# Designing a minibinder for chorismate--pyruvate lyase

The binder covered a sheet surface on chorismate--pyruvate lyase from Novimethylophilus kurashikiensis, along with the neighbouring helices and loops. Leucines, valines and aromatic rings lay there among charged side chains and exposed backbone. The starting design spanned this surface with 68 residues, folded into two helices joined by a long loop.

Target sequence: MQYWRQPFPDERRVLNLREGQTALVREVWLQDGERRLVFARSILPRASLLGAWRQLGRLGSRPLGAALFSDAQVVRMPLAYRKLDLRHKMRKEIGRPGLLWARRSVFLRDGHAILVTEVFMPEVLTL

Starting binder sequence: MSIREAIRILYRQTRAVARRLARRARRSGSPRSFSDGWVPEPPDLDDFDEEEEERAEAADEALLAALQ

The predicted pose of the binder on its target:
Amino acid sequence: MQYWRQPFPDERRVLNLREGQTALVREVWLQDGERRLVFARSILPRASLLGAWRQLGRLGSRPLGAALFSDAQVVRMPLAYRKLDLRHKMRKEIGRPGLLWARRSVFLRDGHAILVTEVFMPEVLTL
Amino acid sequence: MSIREAIRILYRQTRAVARRLARRARRSGSPRSFSDGWVPEPPDLDDFDEEEEERAEAADEALLAALQ
């Protein structure tokens, strides 16, 4: 699923986006059978899609990850971590109770950034 | 490596690293980034278990490759 939306406040800050700026948002569930295990959310700023990341605007349903690993010009910034409580807007997309562990990283190509966030479901520990 | 195994490894790593960073922040009294609730991994994180790091790197690659 992808759509143009204003990124969340924490996403705007790490990407240096102004309030009111929209970005292409890609959201996917990684599953094992019917069991959802990871919620992945990627933020693709308009400037990045017009610049060094322009091929990502043409992906359609194709995997984002191949573009990240197959390009030696891509630099991954250090991961950041947090526990997401229900006050974080991303929890509306996930729709379950409880605190969830999450990580994110910024990927840079020629000075243009994208953001990838992964939120882990604890059910993975019982599989 | 299966996607299930990769996700399990990364879940455990995410939880463990986040707890370690919270512990470090309490000792120093000033975490690096508080405004967003996101805590960056420091570049000097001491981890001498090379086997665990290799598994985590393979898991990371598998997870990212599965993203659409």

All structures and effects on binding came from computation, and none was measured. Each step mutated the reference, meaning the best binder so far, and was compared with it.

## Helix 1 and the connecting loop

Step 1. For the A22->E variant, predicted affinity rose above that of the starting design. Neither side chain made a lasting contact with the target, so the effect was probably indirect. In the binder's loop, D36 left target D10 and R82, while F34 settled against target Y81 and R82 and formed a backbone hydrogen bond with target K83. This variant became the reference.

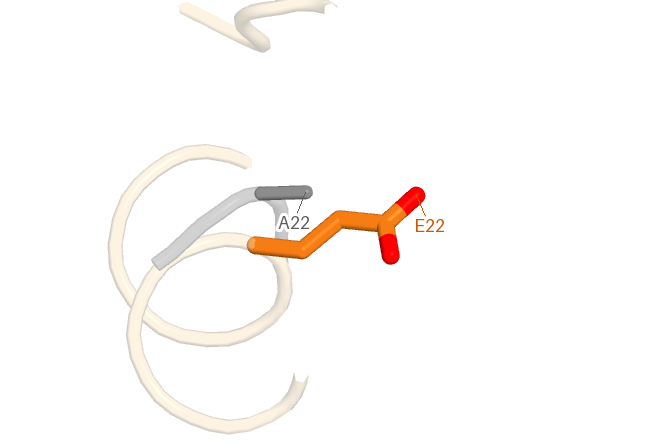
A22->E, with the old side chain gray and the new one orange; target residues, blue in close-ups, were too distant to be drawn here. The close-ups each come from a single predicted structure, whose polar contacts are dashed; the text follows the consensus of the predictions, so the two can differ.

Step 2. When E41->I was introduced, modelled binding stayed about the same. Isoleucine gave up the hydrogen bond to target Y81, but kept the backbone bond to target L79 and lay against target P78 and L79. The nonpolar contact may have offset the polar loss. The mutation was not kept.

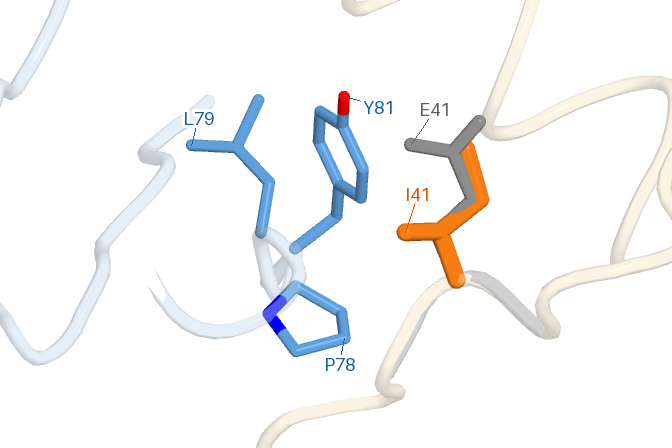
E41->I beside target P78, L79 and Y81.

## The two helices and the strand edge

Step 3. With L63->R, predicted binding deteriorated sharply, and the mutation was dropped. The leucine in helix 2 had rested on target L30 and E118, whereas the arginine variant could not be placed reliably on the target. A long, charged side chain presumably fitted this partly nonpolar site poorly, despite the nearby glutamate.

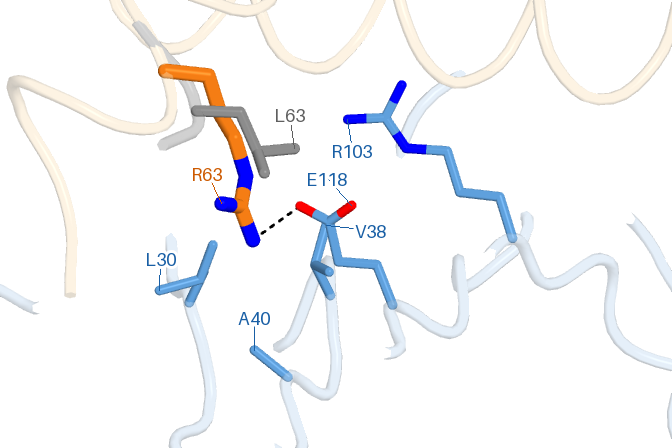
L63->R with target L30, V38, A40, R103 and E118.

Step 4. Carrying L10->A, Y11->W and Q68->R, the binder was predicted to bind worse than the reference. Alanine still reached target F120 but no longer R103. Tryptophan kept the tyrosine's contacts with target W101, F120, V124 and L125 but lost P122, and arginine preserved the hydrogen bond between binder position 68 and target R26. No single mutation could be blamed, and the set was discarded.

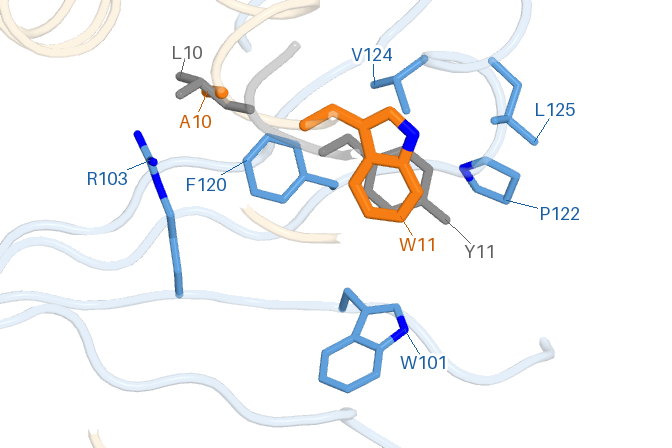
Y11->W and L10->A among target W101, R103, F120, P122, V124 and L125.

Step 5. The predicted effect of P40->V was weaker binding. Proline had only grazed target L79 and A80, and valine sat more firmly on A80. However, binder F34 lost its hold on target Y81 to K83, while binder D36 met target D10 and R13. Removing the rigid proline may have let the loop rearrange. The reference stood.

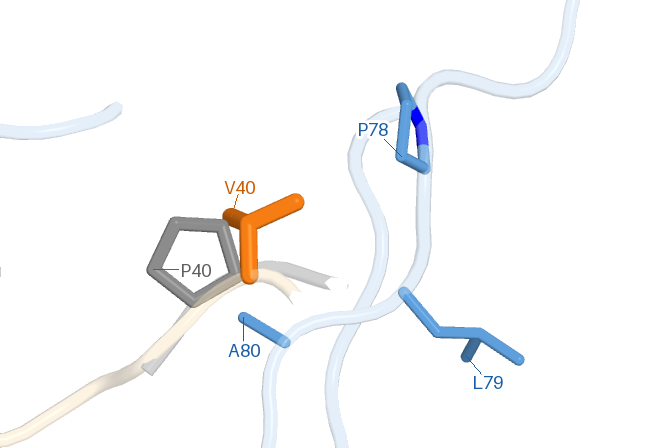
P40->V next to target P78, L79 and A80.

Step 6. Given R4->K, E41->Y and Q68->L, binding was expected to diminish. Lysine retained the salt bridge to target D32, and leucine the backbone hydrogen bond to target R26. Tyrosine leaned on target Y81 in place of hydrogen bonding to it. Helix 1 also lost contacts with target P122, V124 and L125, which may have contributed, though the mutations were not separated. None was kept.

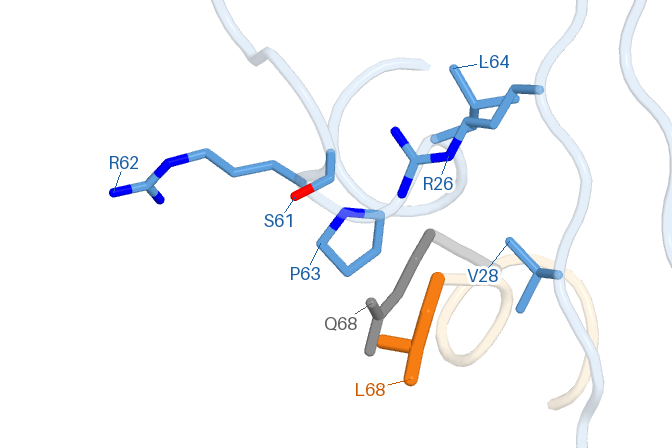
Q68->L near target R26, V28 and S61 to L64.

Step 7. For the variant with F34->M, E41->Q and L64->T, computed affinity fell. Methionine held none of the phenylalanine's contacts with target Y81, R82, K83 and W101. The smaller, more polar threonine touched target F69 but not F107, while glutamine preserved the glutamate's hydrogen bonds. The losses at binder positions 34 and 64 seemed the likelier causes, and the variant was set aside.

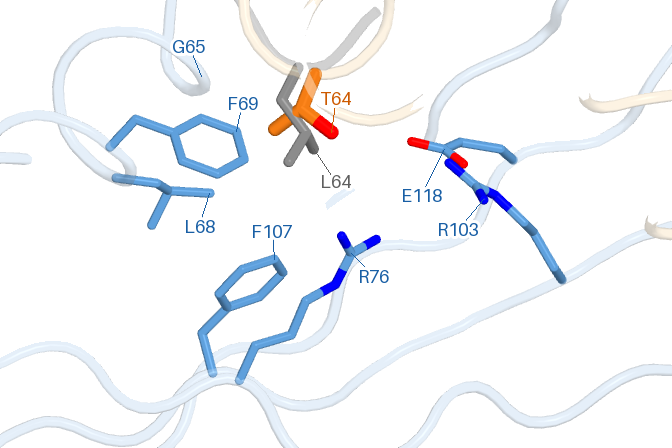
L64->T facing target G65, L68, F69 and F107.

## The outer contacts of the helices

Step 8. When R4->L was introduced, predicted binding hardly changed. The salt bridge to target D32 disappeared, contact with target L127 remained, and both helices picked up contacts elsewhere. The bridge therefore appeared replaceable. The reference kept its arginine.

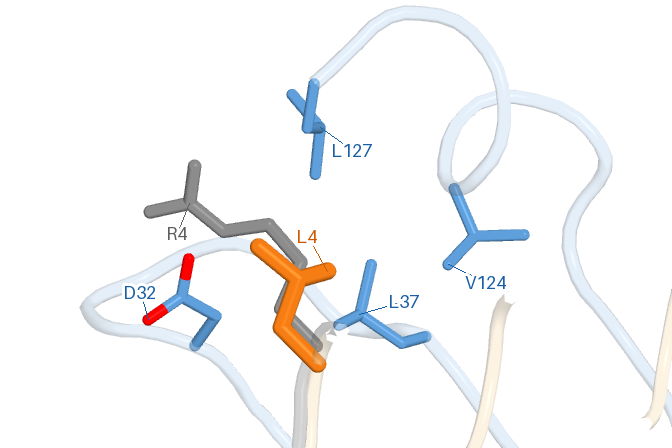
R4->L with target D32, L37, V124 and L127.

Step 9. With E61->L, modelled binding persisted at about the reference level. Both side chains lay against target F69, suggesting that the glutamate's carbon stem already supplied what this contact needed. The leucine was not carried forward.

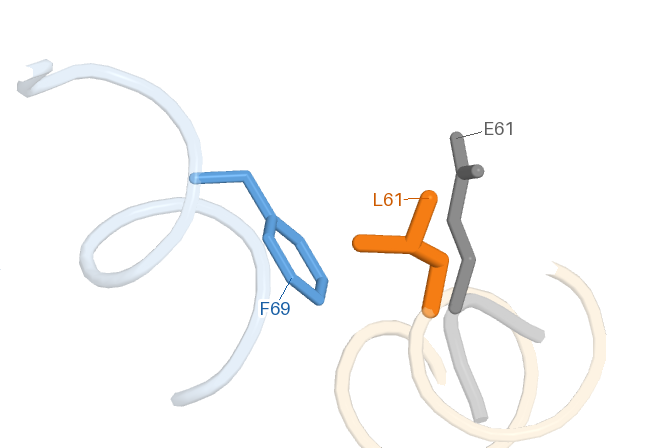
E61->L beside target F69.

Step 10. Carrying L21->E, L64->F and A65->F, the binder was computed to bind worse. Binder F64 added target R76 to the existing contacts with F69 and F107, and binder F65 reached target A66 and F69. Glutamate, however, lost the leucine's faint contact with target Y81, and binder F34 came away from target Y81 to K83. The added aromatic surface apparently did not cover the costs of the combination, which was dropped.

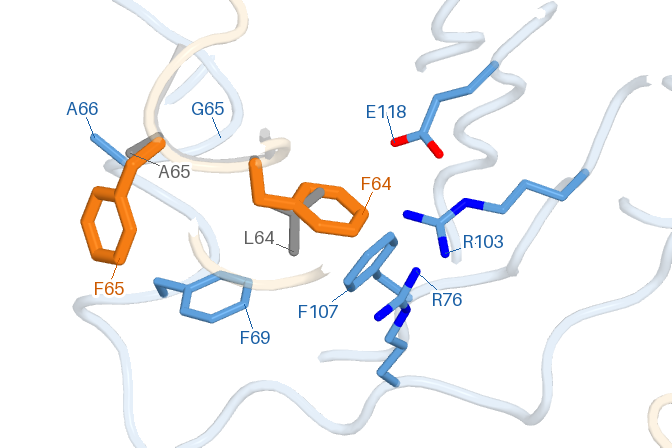
L64->F and A65->F near target A66, F69, R76 and F107.

## The sheet face and the loop along its edge

Step 11. The predicted effect of L10->A, P40->V and E41->K together was stronger binding. Alanine kept target F120 and lost R103, valine only brushed target P78 to A80, and lysine kept the backbone bond to target L79 while losing the hydrogen bond to Y81. Binder L67 gained contact with target A40, but the contacts did not clearly explain the improvement. L10->A and P40->V had each appeared in a variant with weaker predicted binding, so context seemed to matter. All three mutations entered the new reference.

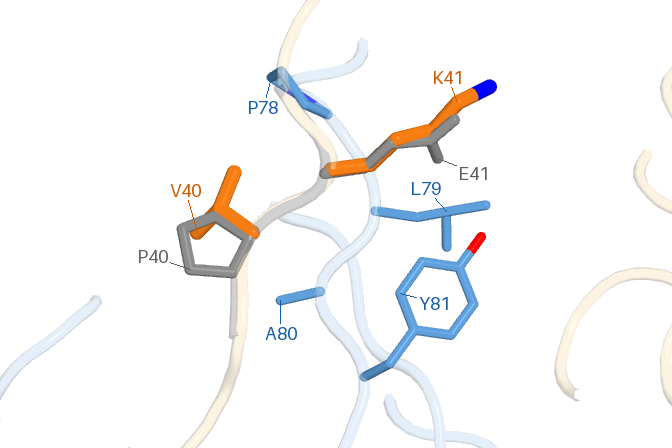
E41->K and P40->V along target P78, L79, A80 and Y81.

Step 12. Given Y11->F, F34->L and L67->N, expected binding was essentially unaltered. Phenylalanine retained target F120, V124 and L125 and added W101. Leucine held target Y81 to K83, including the backbone bond. Asparagine lost contact with target L30 and A40 but kept the backbone bond to target L64. Much of the interface thus survived, although gains and losses could have cancelled. The set was not adopted.

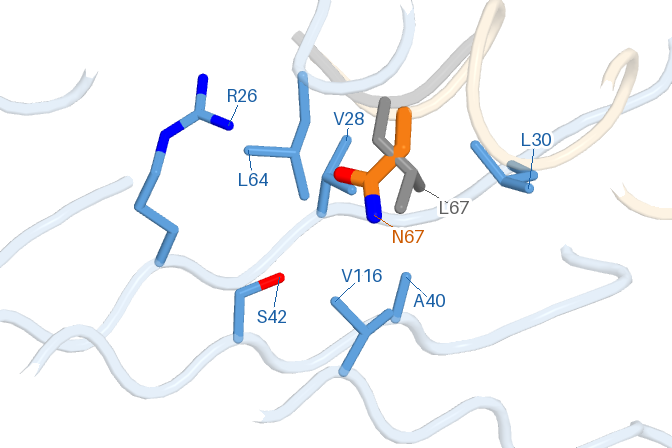
L67->N among target V28, L30, A40 and L64.

Step 13. For the variant with T14->I, V17->I and V40->W, predicted affinity fell. Binder I14 extended beyond target Y81 and W101 to R103 and F120, binder I17 stayed on target Y81, and tryptophan rested on target A80. All three side chains were larger, so crowding was possible, but the contacts showed no clear cause. The reference stood.

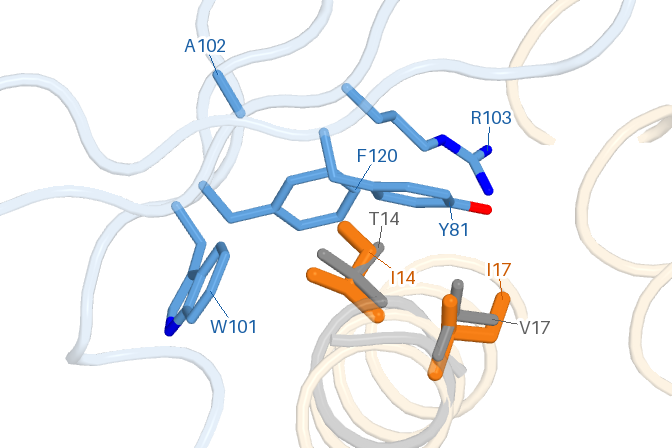
T14->I and V17->I against target Y81, W101, R103 and F120.

Step 14. When V40->P restored the original proline, computed binding stayed about the same. Both residues only skimmed target L79 and A80. Valine was therefore apparently unnecessary for the gain in step 11, which pointed to L10->A, E41->K or both. The reference retained V40.

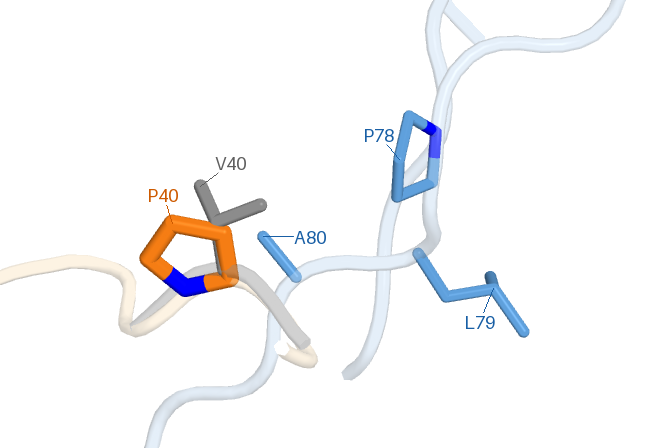
V40->P beside target P78, L79 and A80.

## Backbone hydrogen bonds and the surroundings of target Y81

Step 15. With R15->K, V39->I and A65->R, predicted binding remained much as it was. Lysine stayed on target W101, isoleucine kept the backbone bond to target Y81, and arginine reached target F69. Binder F34 left its site with no evident net cost, perhaps because binder T14 gained target R103 and F120, and binder R19 gained target W101. The mutations were not kept.

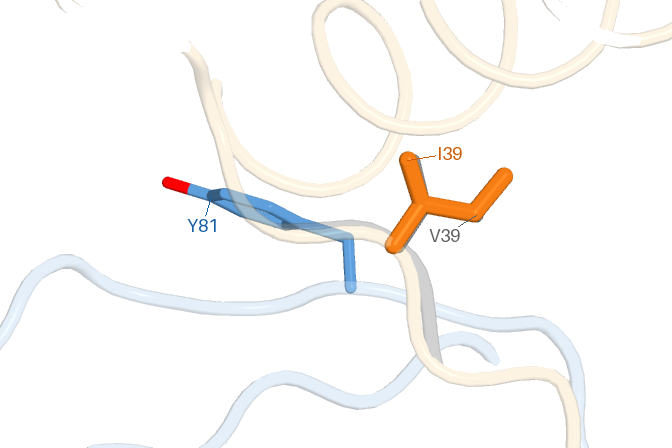
V39->I next to target Y81.

Step 16. Carrying Q68->S, the binder was predicted to bind like the reference, which stayed in place. The hydrogen bond to target R26 came from the binder's backbone and survived with serine, as it had with arginine and leucine.

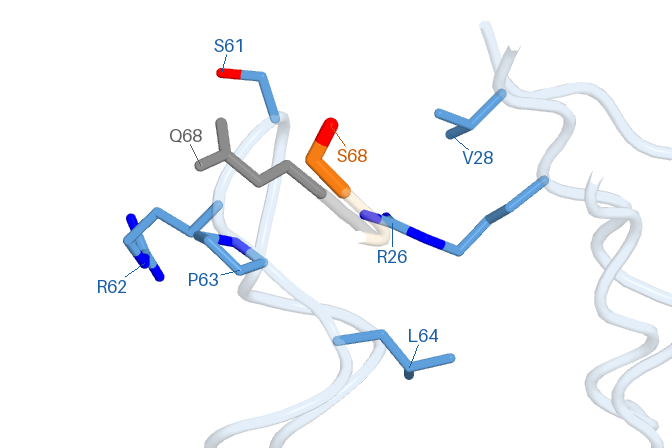
Q68->S near target R26, V28 and S61 to L64.

Step 17. The computed effect of V17->P was far weaker binding. Valine had sat against target Y81, which proline scarcely reached, and binder F34 lost target Y81 to K83. Proline lacks the amide hydrogen needed for helical hydrogen bonding, so it probably distorted helix 1 and unsettled the loop. It was rejected.

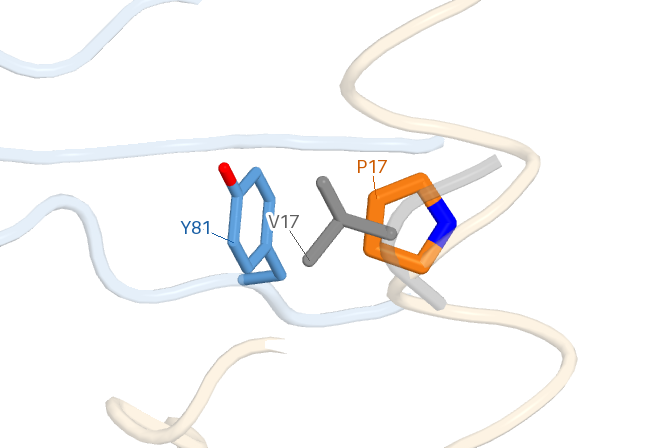
V17->P beside target Y81.

Step 18. Given V39->Y, V40->Y and E61->I, binding was expected to diminish. Binder Y39 kept the backbone bond to target Y81, binder Y40 lay on target L79 and A80, and isoleucine stayed on target F69. Binder F34 again detached, possibly because the adjacent bulky rings shifted the loop, though no mutation was tested alone. The set was discarded.

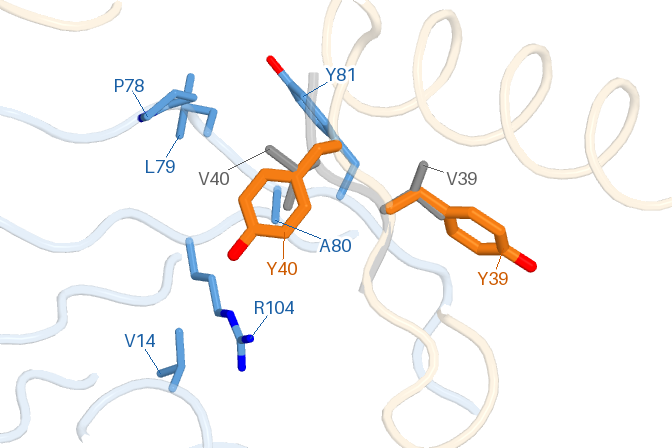
V40->Y and V39->Y with target V14, P78 to Y81, and R104.

## The whole interface

The best design overall was the reference from step 11, which carried L10->A, A22->E, P40->V and E41->K. It was predicted to bind better than the starting design, and its interface was modelled with confidence.

Final binder sequence: MSIREAIRIAYRQTRAVARRLERRARRSGSPRSFSDGWVVKPPDLDDFDEEEEERAEAADEALLAALQ

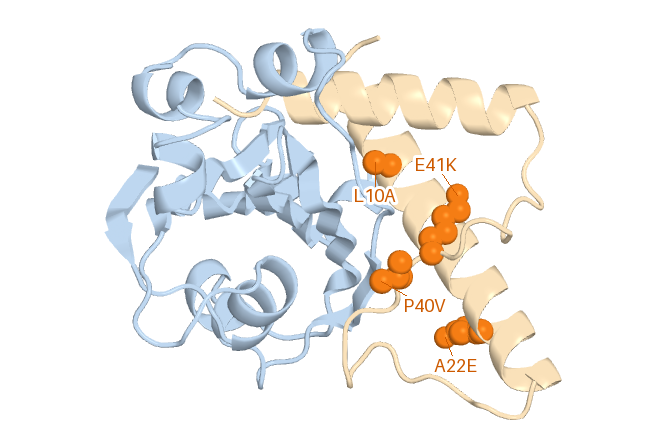
The final complex, with the target pale blue, the binder pale orange and the side chains that differ from the start as orange spheres.

On helix 1, the predictions favored a largely nonpolar face. Binder I7 covered target L30, L37, V38 and V124, and an aromatic residue at position 11 met target F120, V124 and L125. Compact side chains at binder positions 10, 14, 17 and 18 fitted against the target's F120, Y81 and W101 rings.

In the loop, they favored a hydrophobic residue at binder position 34 (phenylalanine or leucine stayed seated, while methionine, in a combination, did not) and backbone bonds from positions 39 and 41 to target Y81 and L79. Binder W38 nestled among target A80 to R82 and A102 to R104 and hydrogen bonded to target D10.

Around helix 2, they favored leucine at binder positions 63 and 64, facing target L30 and the target F69/F107 pair respectively, with binder D60 forming salt bridges to target R76 and R103. Binder W38 and D60 were never mutated, so their importance was inferred from contacts alone.

Binder positions 4, 61 and 68 each tolerated a single substitution. The predictions argued most strongly against arginine at binder position 63 and proline within helix 1. They also tended to disfavor changes that dislodged binder F34, and combinations of bulkier side chains, even when these added contacts.